The target is an HPr family phosphocarrier protein from Bacteria candidate phyla.

Target sequence: MKQRTFTIQNKLGIHMKPAGLLVREAGKYKSKISVYKDNMEHRKVNAKSLIGVLTLAAGKGSTVTVLADGEDEEQALNGLEDLIVRRKFDEE

Starting minibinder sequence: SSEEAYDEGLKRIAARVNPNENGEYDEDFFLIIKSDFEDMVEERKASNPDGLSDEEIREEVFVEFIEMLLKLSQQ

Co-folded model of the target and the binder:
Amino acid sequence: MKQRTFTIQNKLGIHMKPAGLLVREAGKYKSKISVYKDNMEHRKVNAKSLIGVLTLAAGKGSTVTVLADGEDEEQALNGLEDLIVRRKFDEE
Amino acid sequence: SSEEAYDEGLKRIAARVNPNENGEYDEDFFLIIKSDFEDMVEERKASNPDGLSDEEIREEVFVEFIEMLLKLSQQ
Repeated sequence: MKQRTFTIQNKLGIHMKPAGLLVREAGKYKSKISVYKDNMEHRKVNAKSLIGVLTLAAGKGSTVTVLADGEDEEQALNGLEDLIVRRKFDEE
Repeated sequence: SSEEAYDEGLKRIAARVNPNENGEYDEDFFLIIKSDFEDMVEERKASNPDGLSDEEIREEVFVEFIEMLLKLSQQ
């Protein structure tokens, strides 16, 4: 199992459209993927669940910690980092 | 079929909460919410606290799922 922490940089944070992009990206991998906002690990959610991801309510400037556990866990973290950090959910 | 009716409802909600550039449902998004819905159904079947039939469970979960998604879309 591996984890990485990212800062949310897009203006509107994880609303419906970014949440859909996150779930679609997470769904590419066989690993179990969880995510939590800031230091709220006890409220971690399934990254492959749209309802779960929307419930994070992660706004600009908050952090998200993604945990991946499986044979493709490194690739999963790389793909989610690309979406969240480099692409900023394809939003300003 | 009942599966076709549930799919139609899920496509309608997908178009409402996350329309593509043509104002229609996005296929990938529809499949994502369908997966969530089916998972919720299977989870409810496993516990089945009220002893409902599979069809009764699916109908109950469908209403709950749609209401939840609509509420979250208004954030």

All structures here are computed, and every effect on binding is inferred from those models rather than measured.

Problem: Would F65W, in the binder's helix 3, count as an affinity-maturing swap?

Solution: No, predicted affinity drops sharply. F65 rests against target I51, whereas W65 only grazes it. The larger indole probably fits this spot poorly. The starting design remains the current lead.

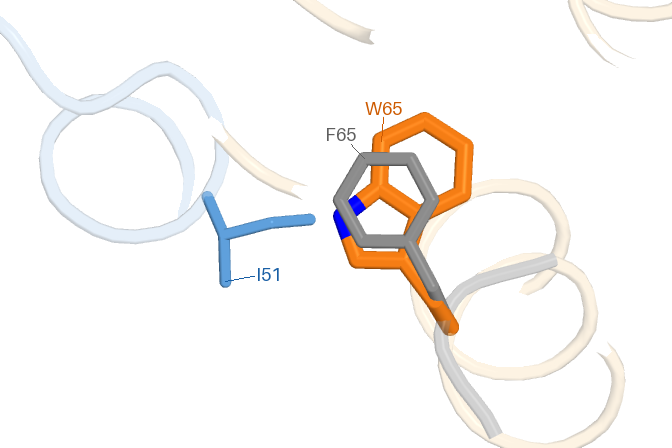
F65W beside target I51, with the old side chain gray, the new one orange and target residues blue. The close-ups each come from a single predicted structure, whose polar contacts are dashed; only those that persist from model to model count as bonds in the text.

Problem: Does L72F, in helix 3, improve complementarity with the target?

Solution: Yes, predicted binding improves. L72 lies against target I51 and L54, and F72 keeps both while also reaching T55. The broad ring likely covers more of this largely nonpolar patch. L72F is carried forward in the current lead.

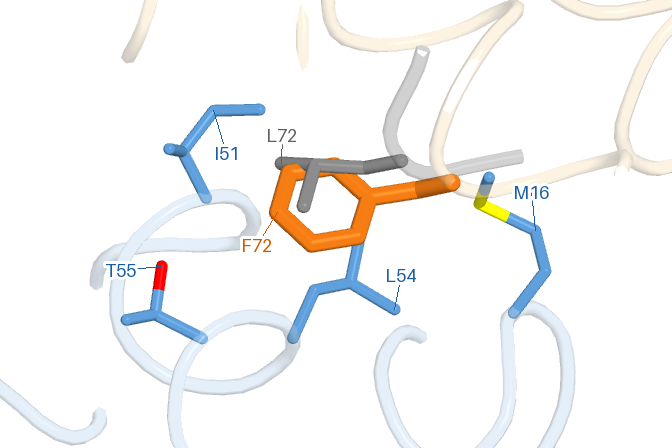
L72F with target M16, I51, L54 and T55.

Problem: Does the D36Y variant bind less or more avidly than the current lead?

Solution: Far less avidly, by prediction. D36, in helix 2, nestles against target S49 and L50, hydrogen bonding to S49 and to the backbone of L50 and I51. With tyrosine, the binder cannot be placed reliably. A compact carboxylate is well suited to accepting backbone hydrogen bonds, and a bulky phenol presumably cannot stand in for it.

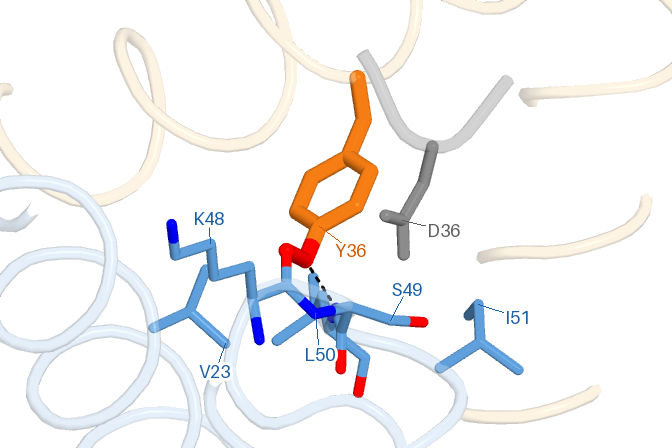
D36Y with target V23, K48, S49, L50 and I51.

Problem: Would D28T+F65H+S73F mature the binder's affinity?

Solution: No, predicted affinity erodes badly. In the current lead, D28 of helix 2 forms a salt bridge with target R24, while in helix 3 F65 meets target I51 and S73 brushes target M16. The variant has no dependable binding mode. It removes a charge, makes a nonpolar contact more polar and adds bulk, so no single swap can be blamed.

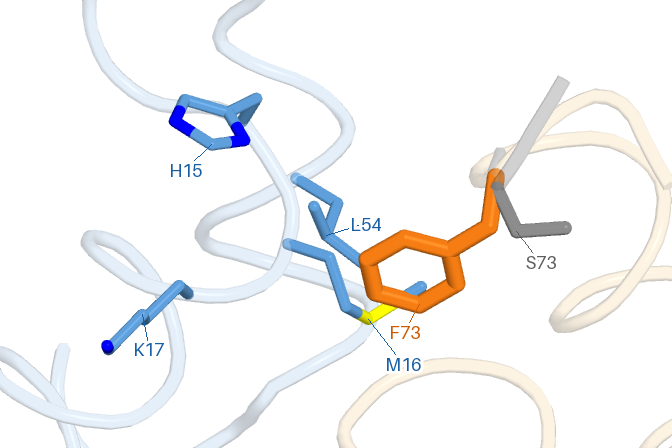
S73F, laid onto the earlier design's pose, with target H15, M16, K17 and L54.

Problem: Does L69W, in helix 3, give a better fit to the target?

Solution: No, modelled binding becomes much worse. L69 sits against target I51, and with W69 the arrangement of the complex is uncertain. Both side chains are hydrophobic, so the likely difficulty is tryptophan's size and rigid shape.

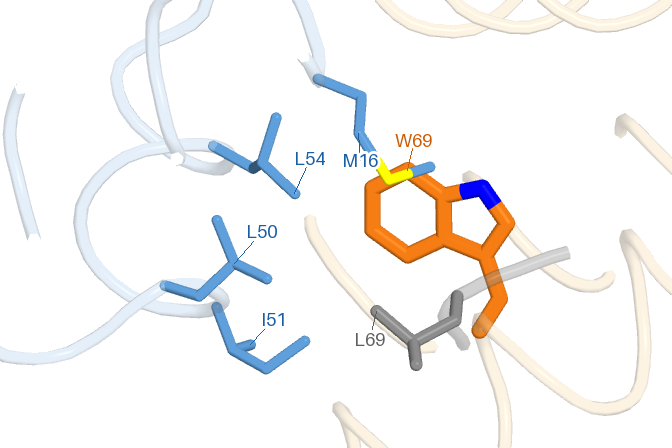
L69W with target M16, L50, I51 and L54.

Problem: How avidly does V17E+M68A+L69R bind compared with the current lead?

Solution: Far less avidly, the prediction says. Binder V17, in helix 1, contacts target M16, while M68 and L69 in helix 3 contact target I51. The variant finds no convincing placement. Putting charges against nonpolar surface while trimming a methionine plausibly spoils the packing, though these effects cannot be separated.

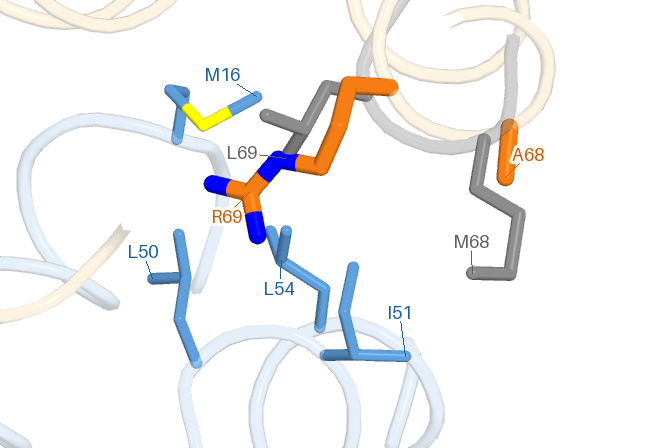
L69R+M68A, laid onto the earlier design's pose, with target M16, L50, I51 and L54.

Problem: Is K34R, in helix 2, an affinity-maturing swap?

Solution: No, predicted affinity stays about flat. Neither lysine nor arginine makes a lasting contact with the target from here, and the positive charge is preserved. The current lead keeps K34.

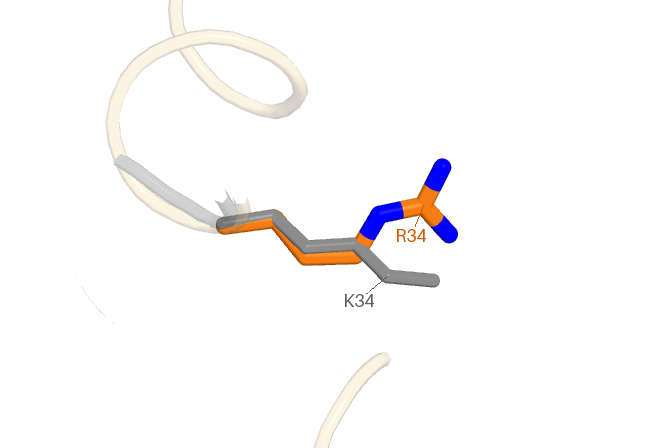
K34R, with no target residue close enough to draw.

Problem: Does N18T+F29Y+D36L make the interface more complementary?

Solution: No, predicted binding worsens greatly. In the current lead, loop residue N18 touches target M16, F29 of helix 2 lies across target M16, G20 and L50, and D36 hydrogen bonds to the target's S49–I51 stretch. The variant cannot be positioned with confidence. Leucine's side chain cannot make those bonds, so D36L is a suspect, but the other swaps may contribute.

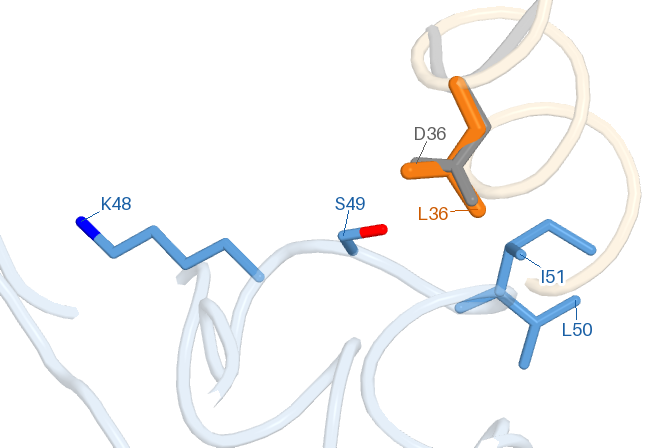
D36L, laid onto the earlier design's pose, with target K48, S49, L50 and I51.

Problem: Is the D28Q variant a less or more avid binder than the current lead?

Solution: It is predicted to be about equally avid. Q28 still leans on target R24 from helix 2, but loses the salt bridge that D28 makes. That charge pair therefore seems dispensable, at least when a polar side chain maintains the contact. D28 stays.

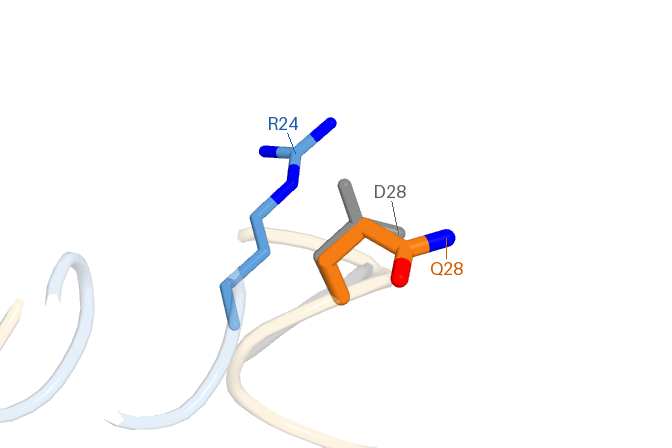
D28Q with target R24.

Problem: Would the loop swap D26E mature affinity?

Solution: No, computed affinity is essentially level. Both D26 and E26 form a salt bridge with target R24, and the longer side chain apparently adds nothing. The current lead retains D26.

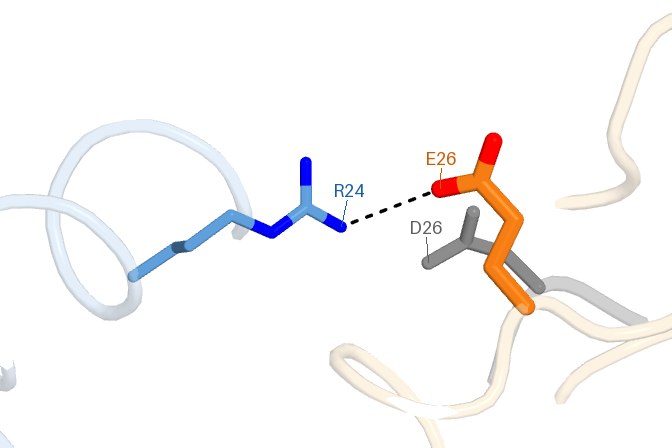
D26E with target R24.

Problem: Does I32V+I33V+M68R improve the match between binder and target?

Solution: Yes, modelled binding improves. In helix 2, V32 keeps the contacts of I32 with target V23 and R24 and adds L50, while position 33 still only skims L50. In helix 3, R68 meets target I51 as M68 did, perhaps through its aliphatic stem.

Elsewhere, binder L69 gains target M16 and L50, binder N18 shifts from target M16 to K17, and D26 loses its salt bridge with target R24. The smaller valines may let the binder settle closer around L50, but no swap is tested alone. All three are carried forward in the current lead.

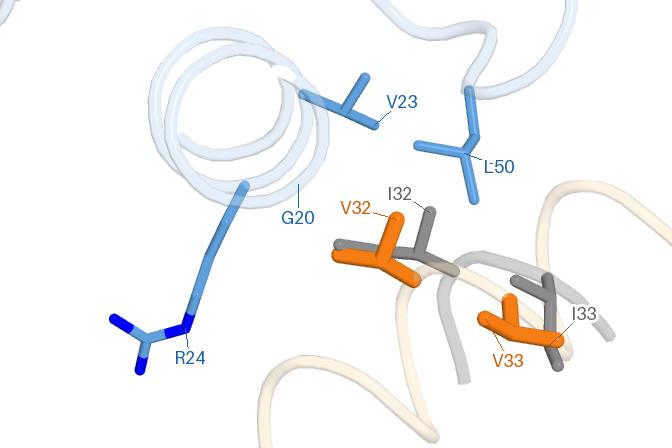
I32V+I33V with target G20, V23, R24 and L50.

Problem: Does N18F+F29L+L69T bind less or more avidly than the current lead?

Solution: Less avidly, according to the prediction. From the loop, F18 extends beyond target K17 to G20, L21 and R24. However, L29 keeps only G20, giving up target M16 and L50, and T69 makes only glancing contact with target M16, L50 and I51.

Binder V32 trades target R24 and L50 for K48, and the salt bridge to R24 passes from binder D28 to D26. The new loop contacts seem not to repay the thinner central packing. The variant is dropped.

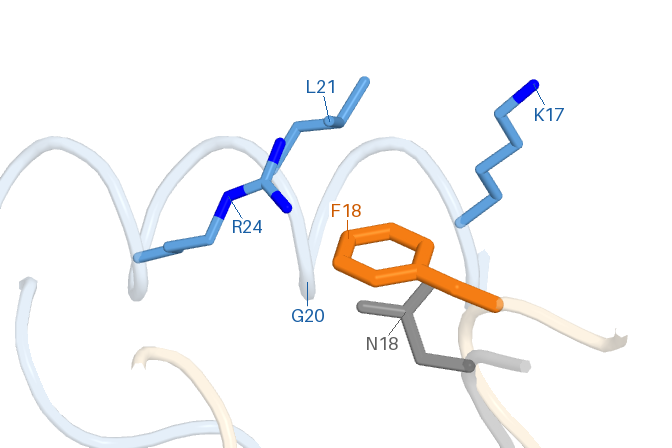
N18F, with the old binder laid onto the new pose, beside target K17, G20, L21 and R24.

Problem: Would N18W, in the loop after helix 1, be considered affinity-maturing?

Solution: No, predicted affinity falls steeply. W18 keeps the contact of N18 with target K17 and adds G20 and L21, so the contacts do not explain the loss. One possibility is that the loop depends on a small polar residue for its shape. N18 stays.

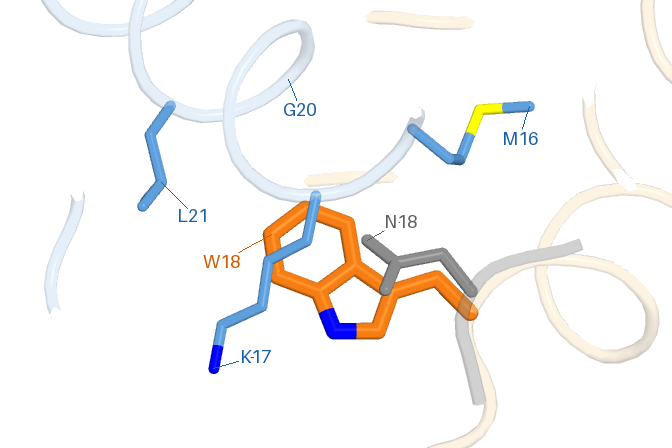
N18W with target M16, K17, G20 and L21.

Problem: Does D28V+F29M+F72I improve complementarity at the interface?

Solution: No, computed binding is far worse. V28 touches target R24 without a salt bridge, M29 loses target M16 and L50 and keeps only G20, and I72 loses target I51 and T55 and keeps only L54. Binder V32 also leaves target R24 and L50.

Binder V17 picks up target L50, and N18 exchanges target K17 for G20 and a hydrogen bond to the backbone of L21. These gains probably cannot offset the loss of both aromatic rings, although the share of each swap is unknown. The current lead stands.

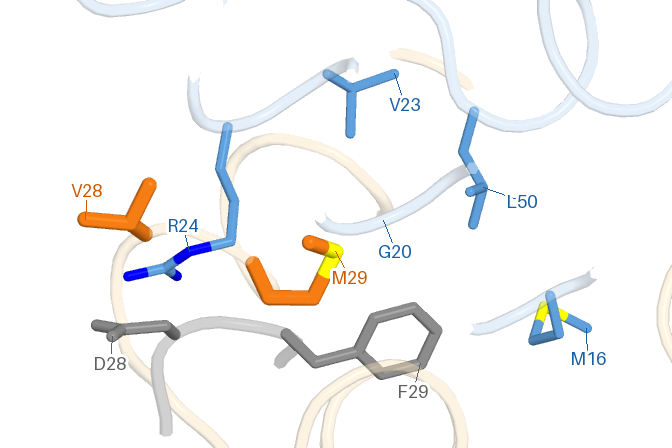
F29M+D28V with target M16, G20, V23, R24 and L50.

Problem: How does the avidity of the Y25V variant compare with that of the current lead?

Solution: The two are expected to bind about equally. This loop position makes no persistent target contact with either side chain, which likely explains why removing a whole ring matters so little. Y25 is retained.

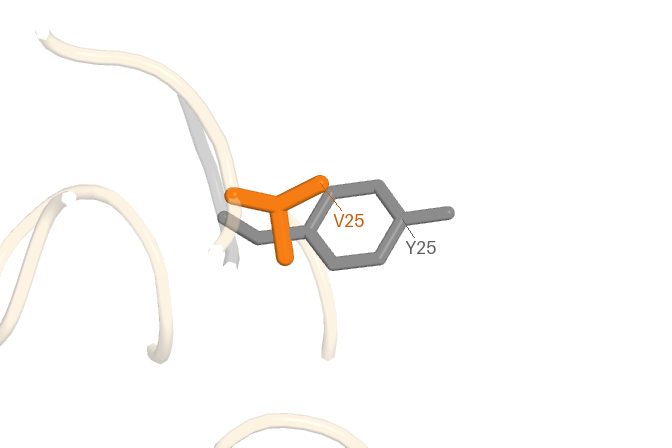
Y25V, with no target residue near enough to show.

Problem: Would F65L, in helix 3, mature affinity?

Solution: No, modelled affinity hardly moves. L65 rests on target I51 as F65 does, although binder D36 loses its hydrogen bond to target S49. Since tryptophan fares badly here, the position seems to need a moderately sized nonpolar group, aromatic or not. F65 stays.

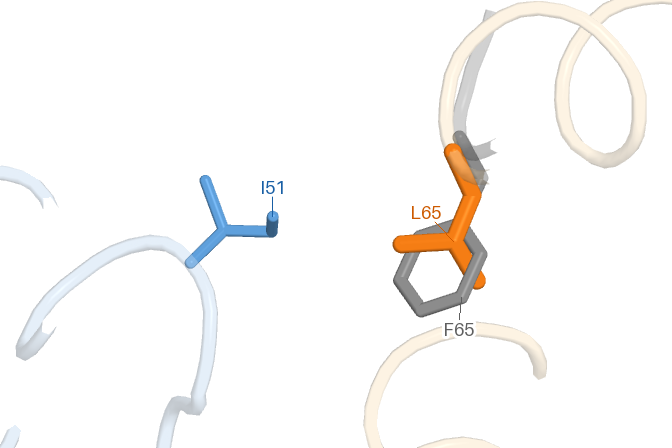
F65L with target I51.

Problem: Does E59R, in helix 3, help the binder complement the target?

Solution: No, predicted binding is about the same. Neither side chain engages the target consistently, so even a charge reversal has little to act on. The current lead keeps E59.

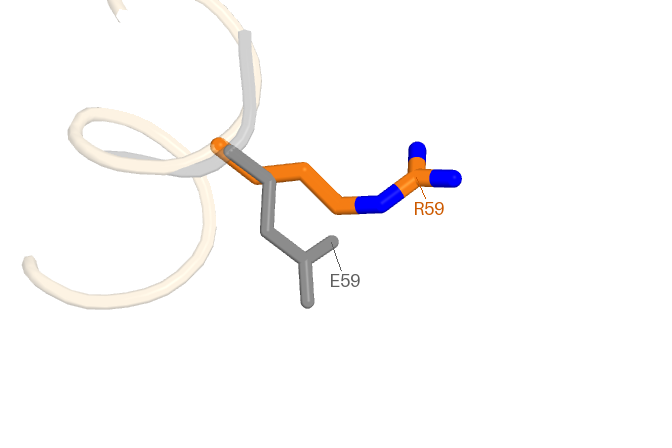
E59R, with no target residue within drawing range.

Problem: Does the V17W variant hold the target less or more avidly than the current lead?

Solution: Much less avidly, as modelled. Binder V17 fits against target M16 from helix 1, while the W17 variant yields no trustworthy complex. There is probably too little room for an indole. The swap is discarded.

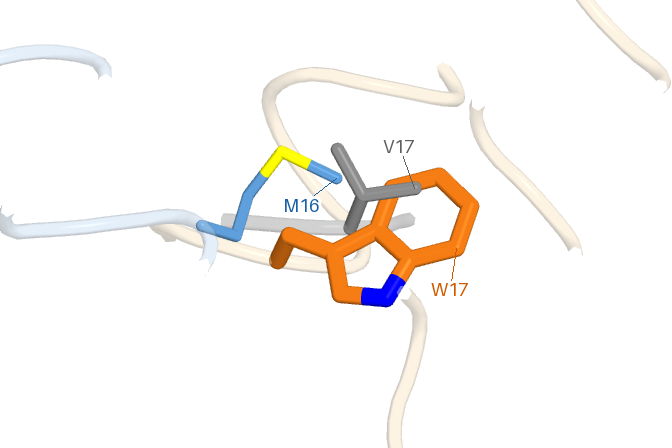
V17W with target M16.

Problem: Is V17A an affinity-maturing swap?

Solution: No, predicted affinity erodes. Binder A17 still touches target M16, but a lone methyl group presumably covers it less well. With both larger and smaller side chains faring worse, valine appears well sized, and it stays.

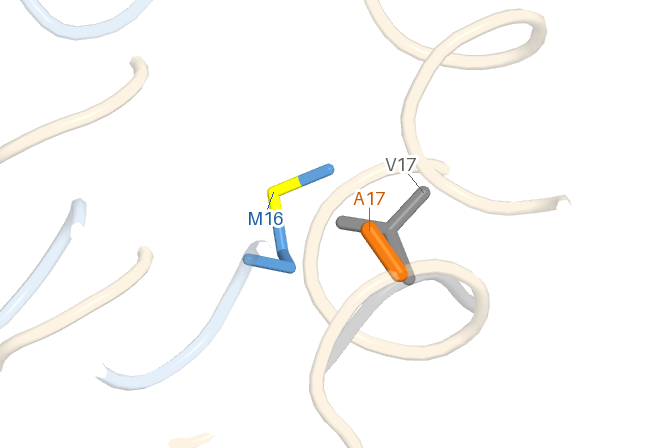
V17A with target M16.

The best design overall carries I32V+I33V+M68R+L72F. It is predicted to bind far better than the starting design, with a confidently modelled interface.

Final sequence: SSEEAYDEGLKRIAARVNPNENGEYDEDFFLVVKSDFEDMVEERKASNPDGLSDEEIREEVFVEFIERLLKFSQQ

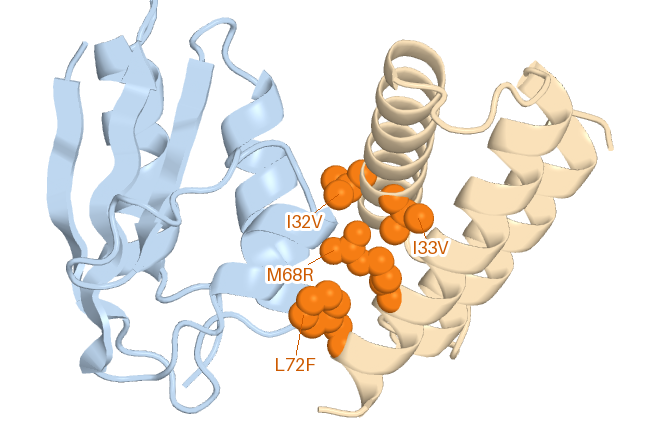
The final complex, with the target pale blue, the binder pale orange and side chains that differ from the start as orange spheres.

Against this target, the predictions favor well-sized nonpolar side chains over target M16, L50, I51 and L54. On the binder, that means valine at 17, phenylalanine or leucine at 65, leucine at 69, and phenylalanine at 72, which also reaches target T55. F29 spans target M16, G20 and L50 and looks worth keeping, though it is only ever replaced alongside other swaps. V32, V33 and R68 are favored as a set.

The preferred polar anchor is binder D36, hydrogen bonded to target S49 and the backbone of L50 and I51. Binder N18 is best left small, while position 28 accepts aspartate or glutamine beside target R24. The swaps tried at binder positions 25, 26, 34 and 59 offer no predicted gain. The models argue against tryptophan at 17, 18, 65 or 69, against shrinking V17, and against replacing D36 with a bulky side chain.